# Substitutions in a nanobody against a Nonomuraea I36 protein

The target is a peptidase inhibitor family I36 protein from Nonomuraea.

Target sequence: MNLSRSTAVALAAIAMTGPLLSTAGPAAARSASAWNCTSLSGSSDSTSDKGGRDVWAECHKGNEWVRAYFRAYKETLELEDHHGSDPNSVVAYLTVAGVGTARFEGAGLRDRSYDEGKAVSVKVCTSDSSTKVCHTQGGGRT

Starting nanobody, numbered sequentially like the target: DVQLQESGGGLVQAGGSLRLSCAASGSLLSMNEVGWWRQAPGKEREFVARILYPDIIQLADSVKGRFTISIDSAENTLALQMNRLKPEDTAVYYCFAYGGTAYWGQGTQVTVSS

The two are predicted to dock like this:
Amino acid sequence: MNLSRSTAVALAAIAMTGPLLSTAGPAAARSASAWNCTSLSGSSDSTSDKGGRDVWAECHKGNEWVRAYFRAYKETLELEDHHGSDPNSVVAYLTVAGVGTARFEGAGLRDRSYDEGKAVSVKVCTSDSSTKVCHTQGGGRT
Amino acid sequence: DVQLQESGGGLVQAGGSLRLSCAASGSLLSMNEVGWWRQAPGKEREFVARILYPDIIQLADSVKGRFTISIDSAENTLALQMNRLKPEDTAVYYCFAYGGTAYWGQGTQVTVSS
């Protein structure tokens, strides 16, 4: 059974950059010197949209992270920004074969309609600044 | 507001097994991500295992073949079965959930002796 996302999204919108931005316990060793964008990014067959593939690009530095997550089911893109020092900075690009590339700035959920069977890649950037780190992940499909 | 409570940590000999559980006050099945991270003294917190909505499992390379992650939907608990434990698995293990906001448990100590 697929999970409902609407409940979780509503709770998150209200309060949660504050106290747990101290980031829950593992404070003592949290300084990573560089962004890692490869170890957790990936793609996988969709269980809810046969023939579709989900793809996500995800970057972590210590306790900070960003993610752009394309789900083939209902063709949604969700941007997450856990980069507490720059709260409006995540940028993503969604590229769909035969359609082109769209740019999105800021955390949130988007949906768009596409023909089925198109190759998809997502690019996430840690900010819109000149010091950004970006990663493109392929392997998605509408 | 979701609260997470880990249990099942302890001392075990190398080669042994432990099962960690994380009880949640909100639905784990509705979260975008639920998982386990760990932190050994003097090291950065590191990824162990997660389930991405709705059912995509990722495991760190260091634990593939030894650890299994699952949700018990009836009990609303996230579990980590840890087999063939090594001293290098010694750490505080944290339950994590994300559903628009990040939630962390308090951690449970796992110690693997030679």

All structures and binding outcomes here are computed by a model, not measured.

## Round 1: Leu28→Phe/Ile56→Val/Ala102→Ser

The binder's Ile56, in CDR2, rests against target Ser44 and Trp56, while Leu28 (CDR1) and Ala102 (CDR3) have no lasting contacts. What do these substitutions do to the strength of the complex?

They are predicted to strengthen it, and all carry forward. Val56 keeps both partners, Phe28 stays clear, and Ser102 grazes target Trp65 and His82. As the binder shifts, its Asn32 and Asp55 gain hydrogen bonds to target Glu80 and Thr47, respectively, while its Tyr98 leaves His82. The new bonds may help, but no single substitution can be credited.

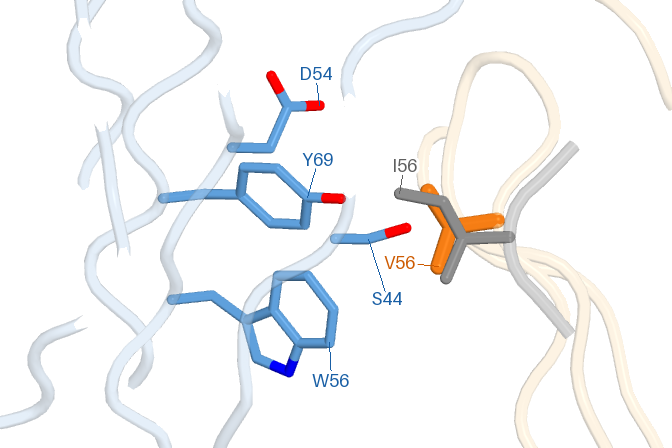
Ile56→Val beside Ser44, Asp54, Trp56 and Tyr69, with the old side chain gray, the new one orange and target residues blue. In every panel, a dashed line is a polar contact in that particular model; a bond that most other predictions lack is treated as absent in the text.

## Round 2: Leu52→Arg/Tyr53→Phe/Tyr98→Gly

In CDR2, Leu52 touches target Trp56 and Tyr69, and Tyr53 lies against target Arg71, hydrogen-bonding to it through the backbone. Tyr98, in CDR3, touches target Trp65 and Glu80. Gain, loss or no change?

A large predicted loss, with no reliable placement of the binder. Putting a charge at one aromatic patch and removing a side chain from another could both be costly.

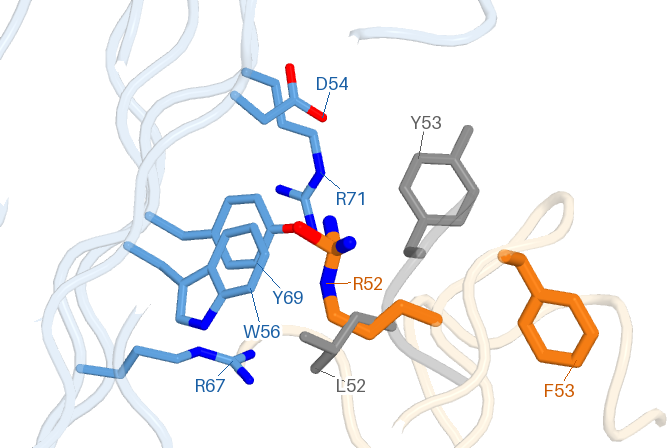
Leu52→Arg/Tyr53→Phe with target Asp54, Trp56, Arg67, Tyr69 and Arg71.

## Round 3: Asn32→Thr

Asn32, in CDR1, hydrogen-bonds to target Glu78 and Glu80. With threonine there, would the complex be more or less stable?

Less stable, the model predicts. The binder moves, and Thr32 only brushes target Arg71 and Glu78. Its shorter side chain probably cannot reach the carboxylates as the amide does.

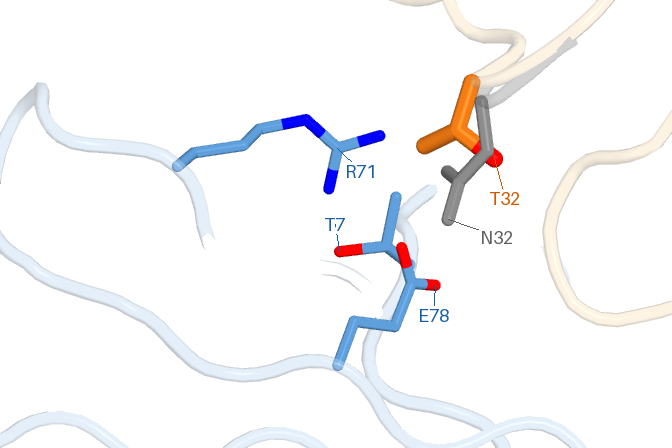
Asn32→Thr with target Thr7, Arg71 and Glu78, the old binder laid onto the new pose.

## Round 4: Pro54→Ala/Tyr98→Met

The binder's Pro54, in CDR2, has no stable partner, and Tyr98 touches target Trp65 and Glu80. True or false: this variant would outperform the best design so far?

True, by prediction, and both substitutions stay. Met98 retains those contacts, and Ala54 makes none. In the shifted pose, binder Tyr53 gains packing on target Tyr69 and a hydrogen bond to Glu78, and binder Asp55 bonds to Ser48. Tyr53 loses its backbone bond to Arg71, and binder Arg50 its packing on target Leu40. Removing proline may let CDR2 settle, though methionine could matter too.

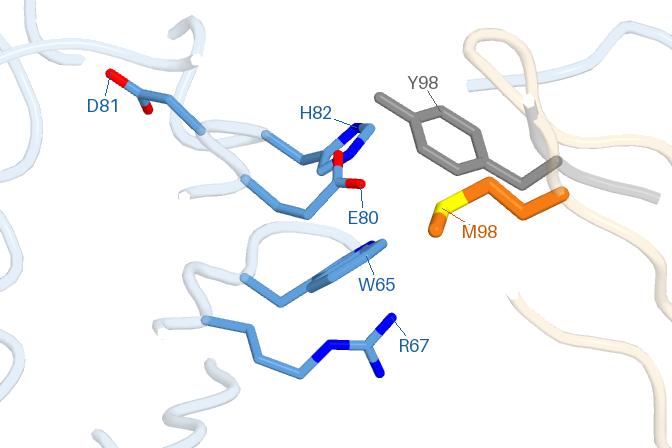
Tyr98→Met with target Trp65, Arg67, Glu80, Asp81 and His82.

## Round 5: Asn32→Asp/Ser102→Gly/Tyr103→Phe

Asn32 now hydrogen-bonds to target Glu78 alone. In CDR3, Ser102 grazes target His82, and Tyr103 has no lasting contact. How does this trio affect the strength of the complex?

It sharply weakens the modelled complex, leaving the pose uncertain. Aspartate is the likeliest cause, since it replaces a hydrogen-bond donor with a negative charge beside two target glutamates.

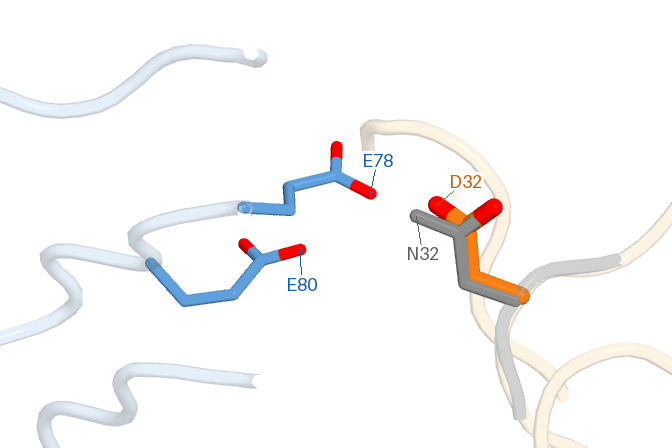
Asn32→Asp with target Glu78 and Glu80, the variant laid onto the earlier pose.

## Round 6: Leu52→Thr/Gln58→Asp

Leu52 sits against target Trp56 and Tyr69, and the binder's Gln58, also in CDR2, hydrogen-bonds to the backbone of target Leu40. Is this a gain, a loss or neither?

A heavy computed loss, without a dependable pose. Threonine offers the rings less hydrophobic surface, and aspartate may be too short for the backbone bond.

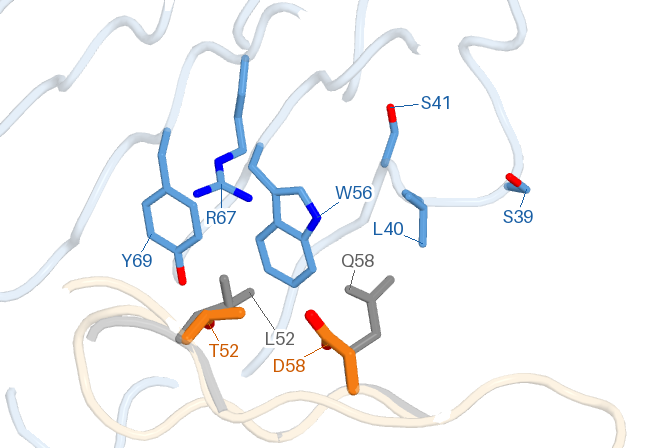
Leu52→Thr/Gln58→Asp with target Ser39, Leu40, Ser41, Trp56, Arg67 and Tyr69, the variant laid onto the earlier pose.

## Round 7: Arg50→Asn/Tyr53→Glu/Val56→Arg

Arg50, in CDR2, forms a salt bridge with target Glu58 and bonds to Leu40's backbone, despite lying near target Arg67. Tyr53 engages target Tyr69, Arg71 and Glu78, and Val56 touches target Ser44, Asp54 and Trp56. Would these substitutions make the complex more or less stable?

Far less stable, in prediction, with no clear binding position. Losing the salt bridge while charging two packing positions probably removes too much support.

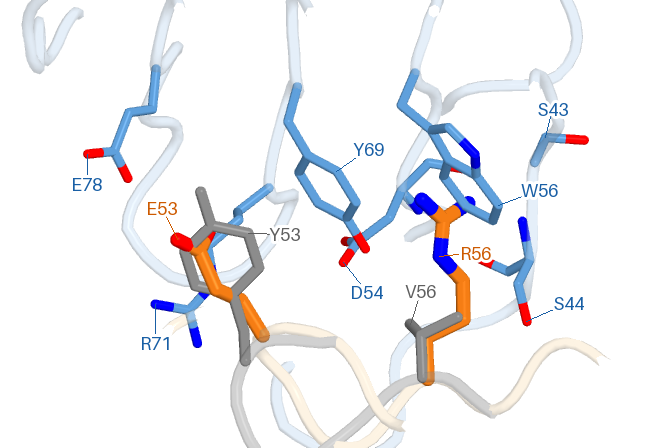
Tyr53→Glu/Val56→Arg with target Ser43, Ser44, Asp54, Trp56, Tyr69, Arg71 and Glu78, the variant laid onto the earlier pose.

## Round 8: Tyr53→Val/Asp55→Leu

Tyr53 lies against target Tyr69 and Arg71 and bonds to Glu78. Its CDR2 neighbor Asp55 hydrogen-bonds to the target's Ser46–Thr47–Ser48 loop, though close to the like-charged target Asp54. True or false: this variant would beat the best design so far?

False, it is predicted to fall far behind. The binder shifts, Val53 hardly reaches Tyr69 and Arg71, Leu55 finds no steady partner, and binder Asn32 loses Glu78. Neither new side chain can hydrogen-bond, which likely explains much of the drop.

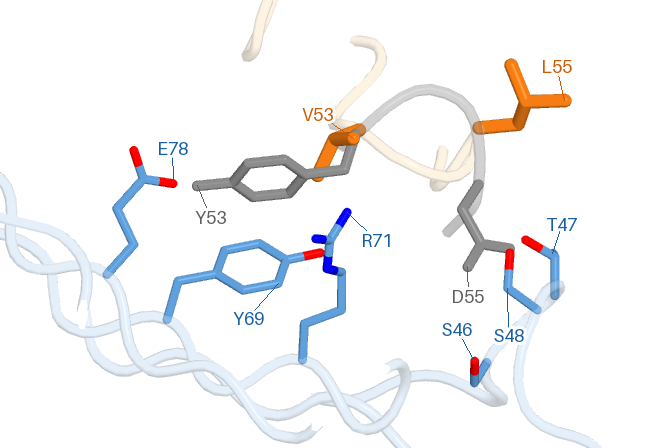
Tyr53→Val/Asp55→Leu with target Ser46, Thr47, Ser48, Tyr69, Arg71 and Glu78.

## Round 9: Glu33→Asp/Asp55→Gly

Glu33, in CDR1, forms a salt bridge with target Arg67, and Asp55 holds the target's Ser46–Ser48 loop. What happens to the strength of the complex?

Its predicted strength falls steeply. Asp33 keeps the bridge, but Gly55 has no lasting contact. In the altered pose, binder Leu52 and Tyr53 leave target Tyr69, and Tyr53 loses Glu78. This suggests that Asp55 anchors CDR2, although position 33 may contribute.

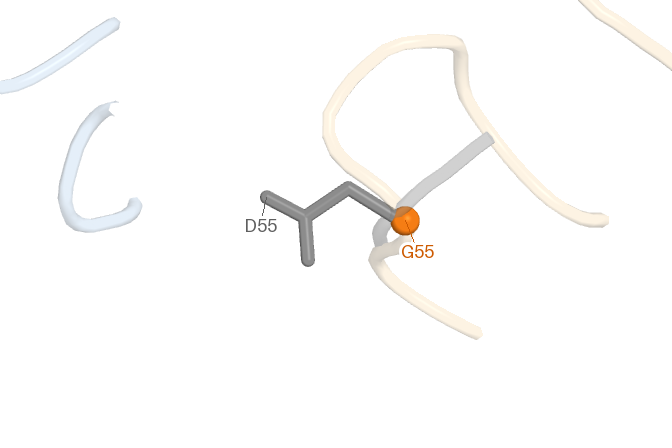
Asp55→Gly, the old binder laid onto the new pose, with no target residue close enough to draw.

## Round 10: Gly99→Lys

Gly99, in CDR3, makes no consistent contact with the target. Does lysine bring a gain, a loss or no change?

A predicted gain, and it carries forward. The pose shifts, yet Lys99 has no steady partner either, so the contacts do not explain the improvement.

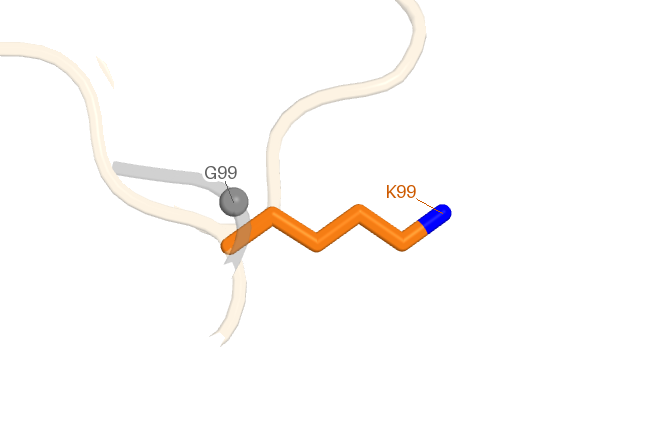
Gly99→Lys, with no target residue close enough to draw.

## Round 11: Glu33→Tyr/Tyr53→Phe

Glu33 pairs with target Arg67 while lying near the like-charged target Glu58. Tyr53 touches target Tyr69 and Arg71 and bonds to Glu78. Would the complex be more or less stable with these substitutions?

Much less stable, according to the model, which cannot place the binder reliably. Both the charge for the salt bridge and Tyr53's hydroxyl disappear, and either could matter.

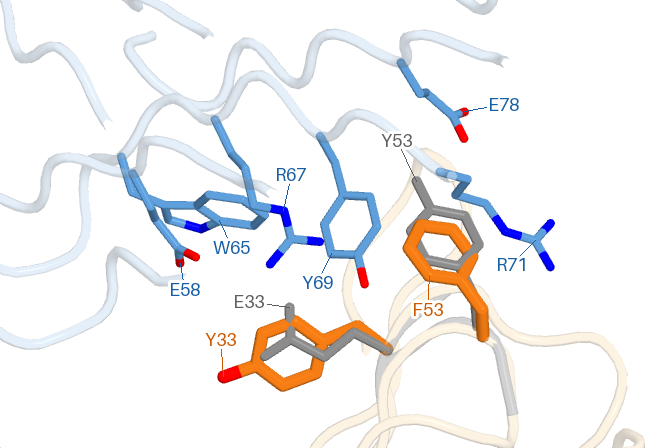
Glu33→Tyr/Tyr53→Phe with target Glu58, Trp65, Arg67, Tyr69, Arg71 and Glu78, the variant laid onto the earlier pose.

## Round 12: Arg50→Leu/Tyr53→Val/Val56→Trp

Arg50 holds target Glu58 and Leu40's backbone, Tyr53 meets target Tyr69, Arg71 and Glu78, and Val56 touches target Ser44, Asp54 and Trp56. True or false: this variant would outperform the best design so far?

False, it is expected to bind far worse, and no trustworthy pose emerges. The new side chains probably cannot replace the polar bonds, and tryptophan may crowd valine's site.

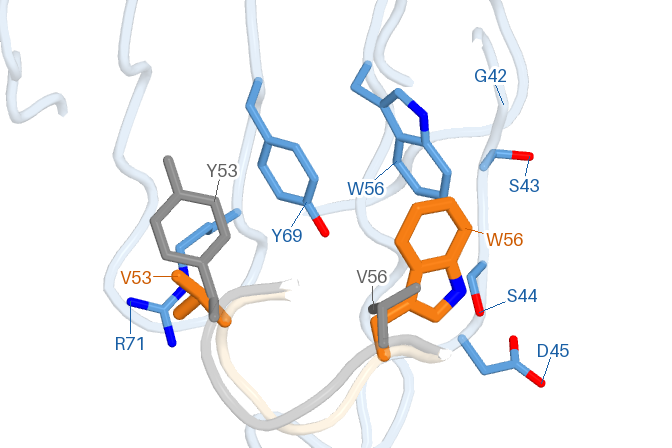
Tyr53→Val/Val56→Trp with target Gly42, Ser43, Ser44, Asp45, Trp56, Tyr69 and Arg71, the variant laid onto the earlier pose.

## Round 13: Glu33→Asp/Tyr53→Asn

Glu33 bridges to target Arg67, and Tyr53 contacts target Tyr69, Arg71 and Glu78. What does this pair do to the strength of the complex?

It greatly weakens it in the model. Asp33 retains the bridge, and Asn53 hydrogen-bonds to target Asp54, Tyr69 and Arg71. The binder moves, its Trp37 gaining target Trp65 and its Gln58 packing on Leu40, but its Asp55 loses the bonds to Ser46 and Thr47. The new contacts apparently cannot make up for the lost ring and loosened loop.

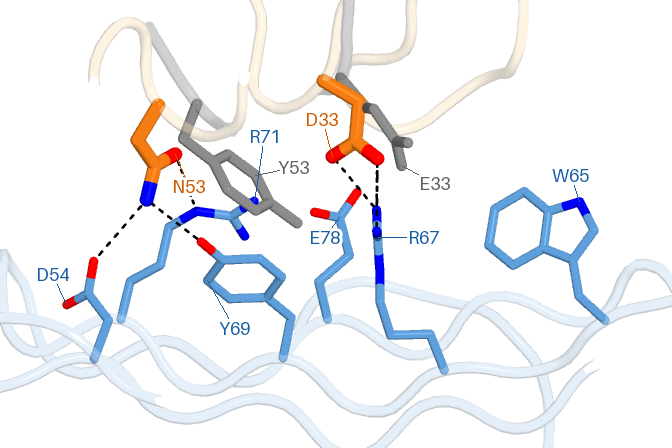
Glu33→Asp/Tyr53→Asn with target Asp54, Trp65, Arg67, Tyr69, Arg71 and Glu78.

## Round 14: Tyr53→Gly

Tyr53 lies against target Tyr69 and Arg71 and bonds to Glu78. Gain, loss or no change from glycine?

A large computed loss. Gly53 has no lasting contact, and as the pose changes, binder Asn32 loses target Glu78 and binder Asp55 loses Ser46. The tyrosine seems to position its neighbors as well as make its own contacts.

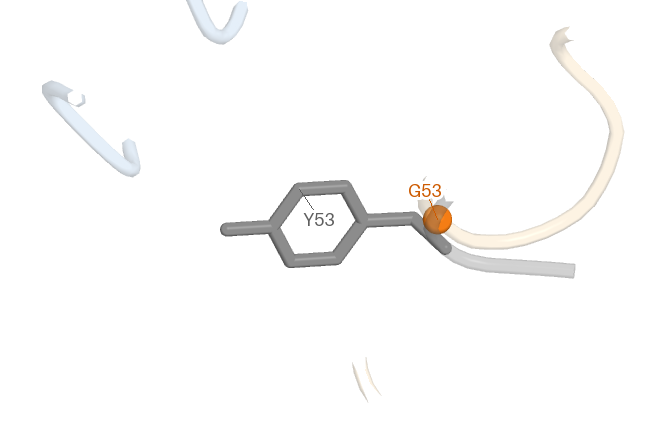
Tyr53→Gly, the old binder laid onto the new pose, with no target residue close enough to draw.

## Round 15: Tyr53→Trp

Tyr53 combines packing on target Tyr69 and Arg71 with a hydrogen bond to Glu78. Would tryptophan make the complex more or less stable?

Less stable by prediction, though less drastically than glycine. Trp53 rests against all three residues but lacks the hydrogen bond. Binder Glu33 is no longer close to target Glu58, but any relief from that repulsion is insufficient. A ring appears to do only part of tyrosine's job.

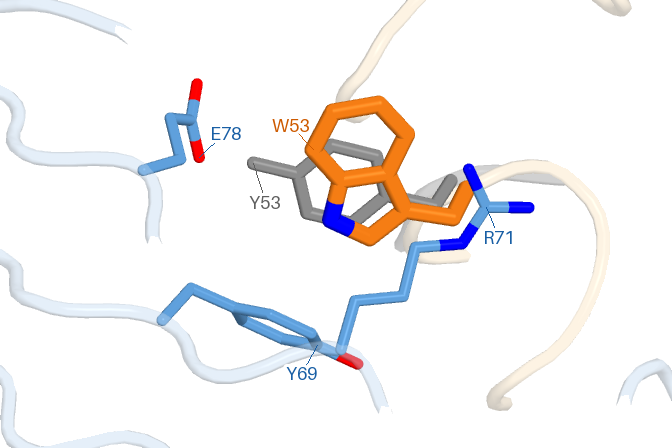
Tyr53→Trp with target Tyr69, Arg71 and Glu78.

## The resulting design and the target's preferences

The best design overall comes from round 10 and carries Leu28→Phe/Pro54→Ala/Ile56→Val/Tyr98→Met/Gly99→Lys/Ala102→Ser. Its interface is modelled with confidence, and it is predicted to bind far better than the starting nanobody.

Final sequence: DVQLQESGGGLVQAGGSLRLSCAASGSFLSMNEVGWWRQAPGKEREFVARILYADVIQLADSVKGRFTISIDSAENTLALQMNRLKPEDTAVYYCFAMKGTSYWGQGTQVTVSS

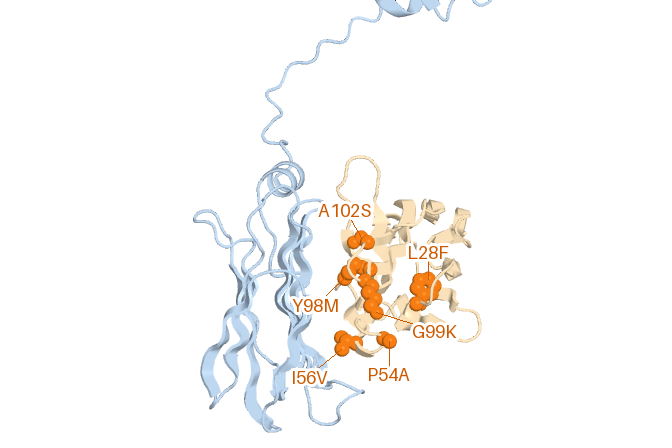
The final complex, with the target pale blue, the binder pale orange and side chains that differ from the start as orange spheres.

The predictions favor an interface centered on CDR2. Single substitutions give the clearest evidence: binder position 53 suits tyrosine, with a ring for target Tyr69 and Arg71 and a hydroxyl for Glu78, and position 32 suits an amide donor for Glu78. Lysine is favored over glycine at 99, for unclear reasons.

Combined substitutions suggest keeping binder Asp55 for the target's Ser46–Ser48 loop, Arg50 for target Glu58, Glu33 for target Arg67, and Gln58 for the backbone of target Leu40. Hydrophobic binder side chains supply the packing: Leu52 and Val56 around target Trp56, Met98 on Trp65, and framework Trp37 and Phe47 on Leu40.

The predictions disfavor replacing Tyr53 and, less certainly, removing the salt bridges or Asp55's hydrogen bonds, placing an acid at 32, or putting charged or much larger side chains at 52 and 56.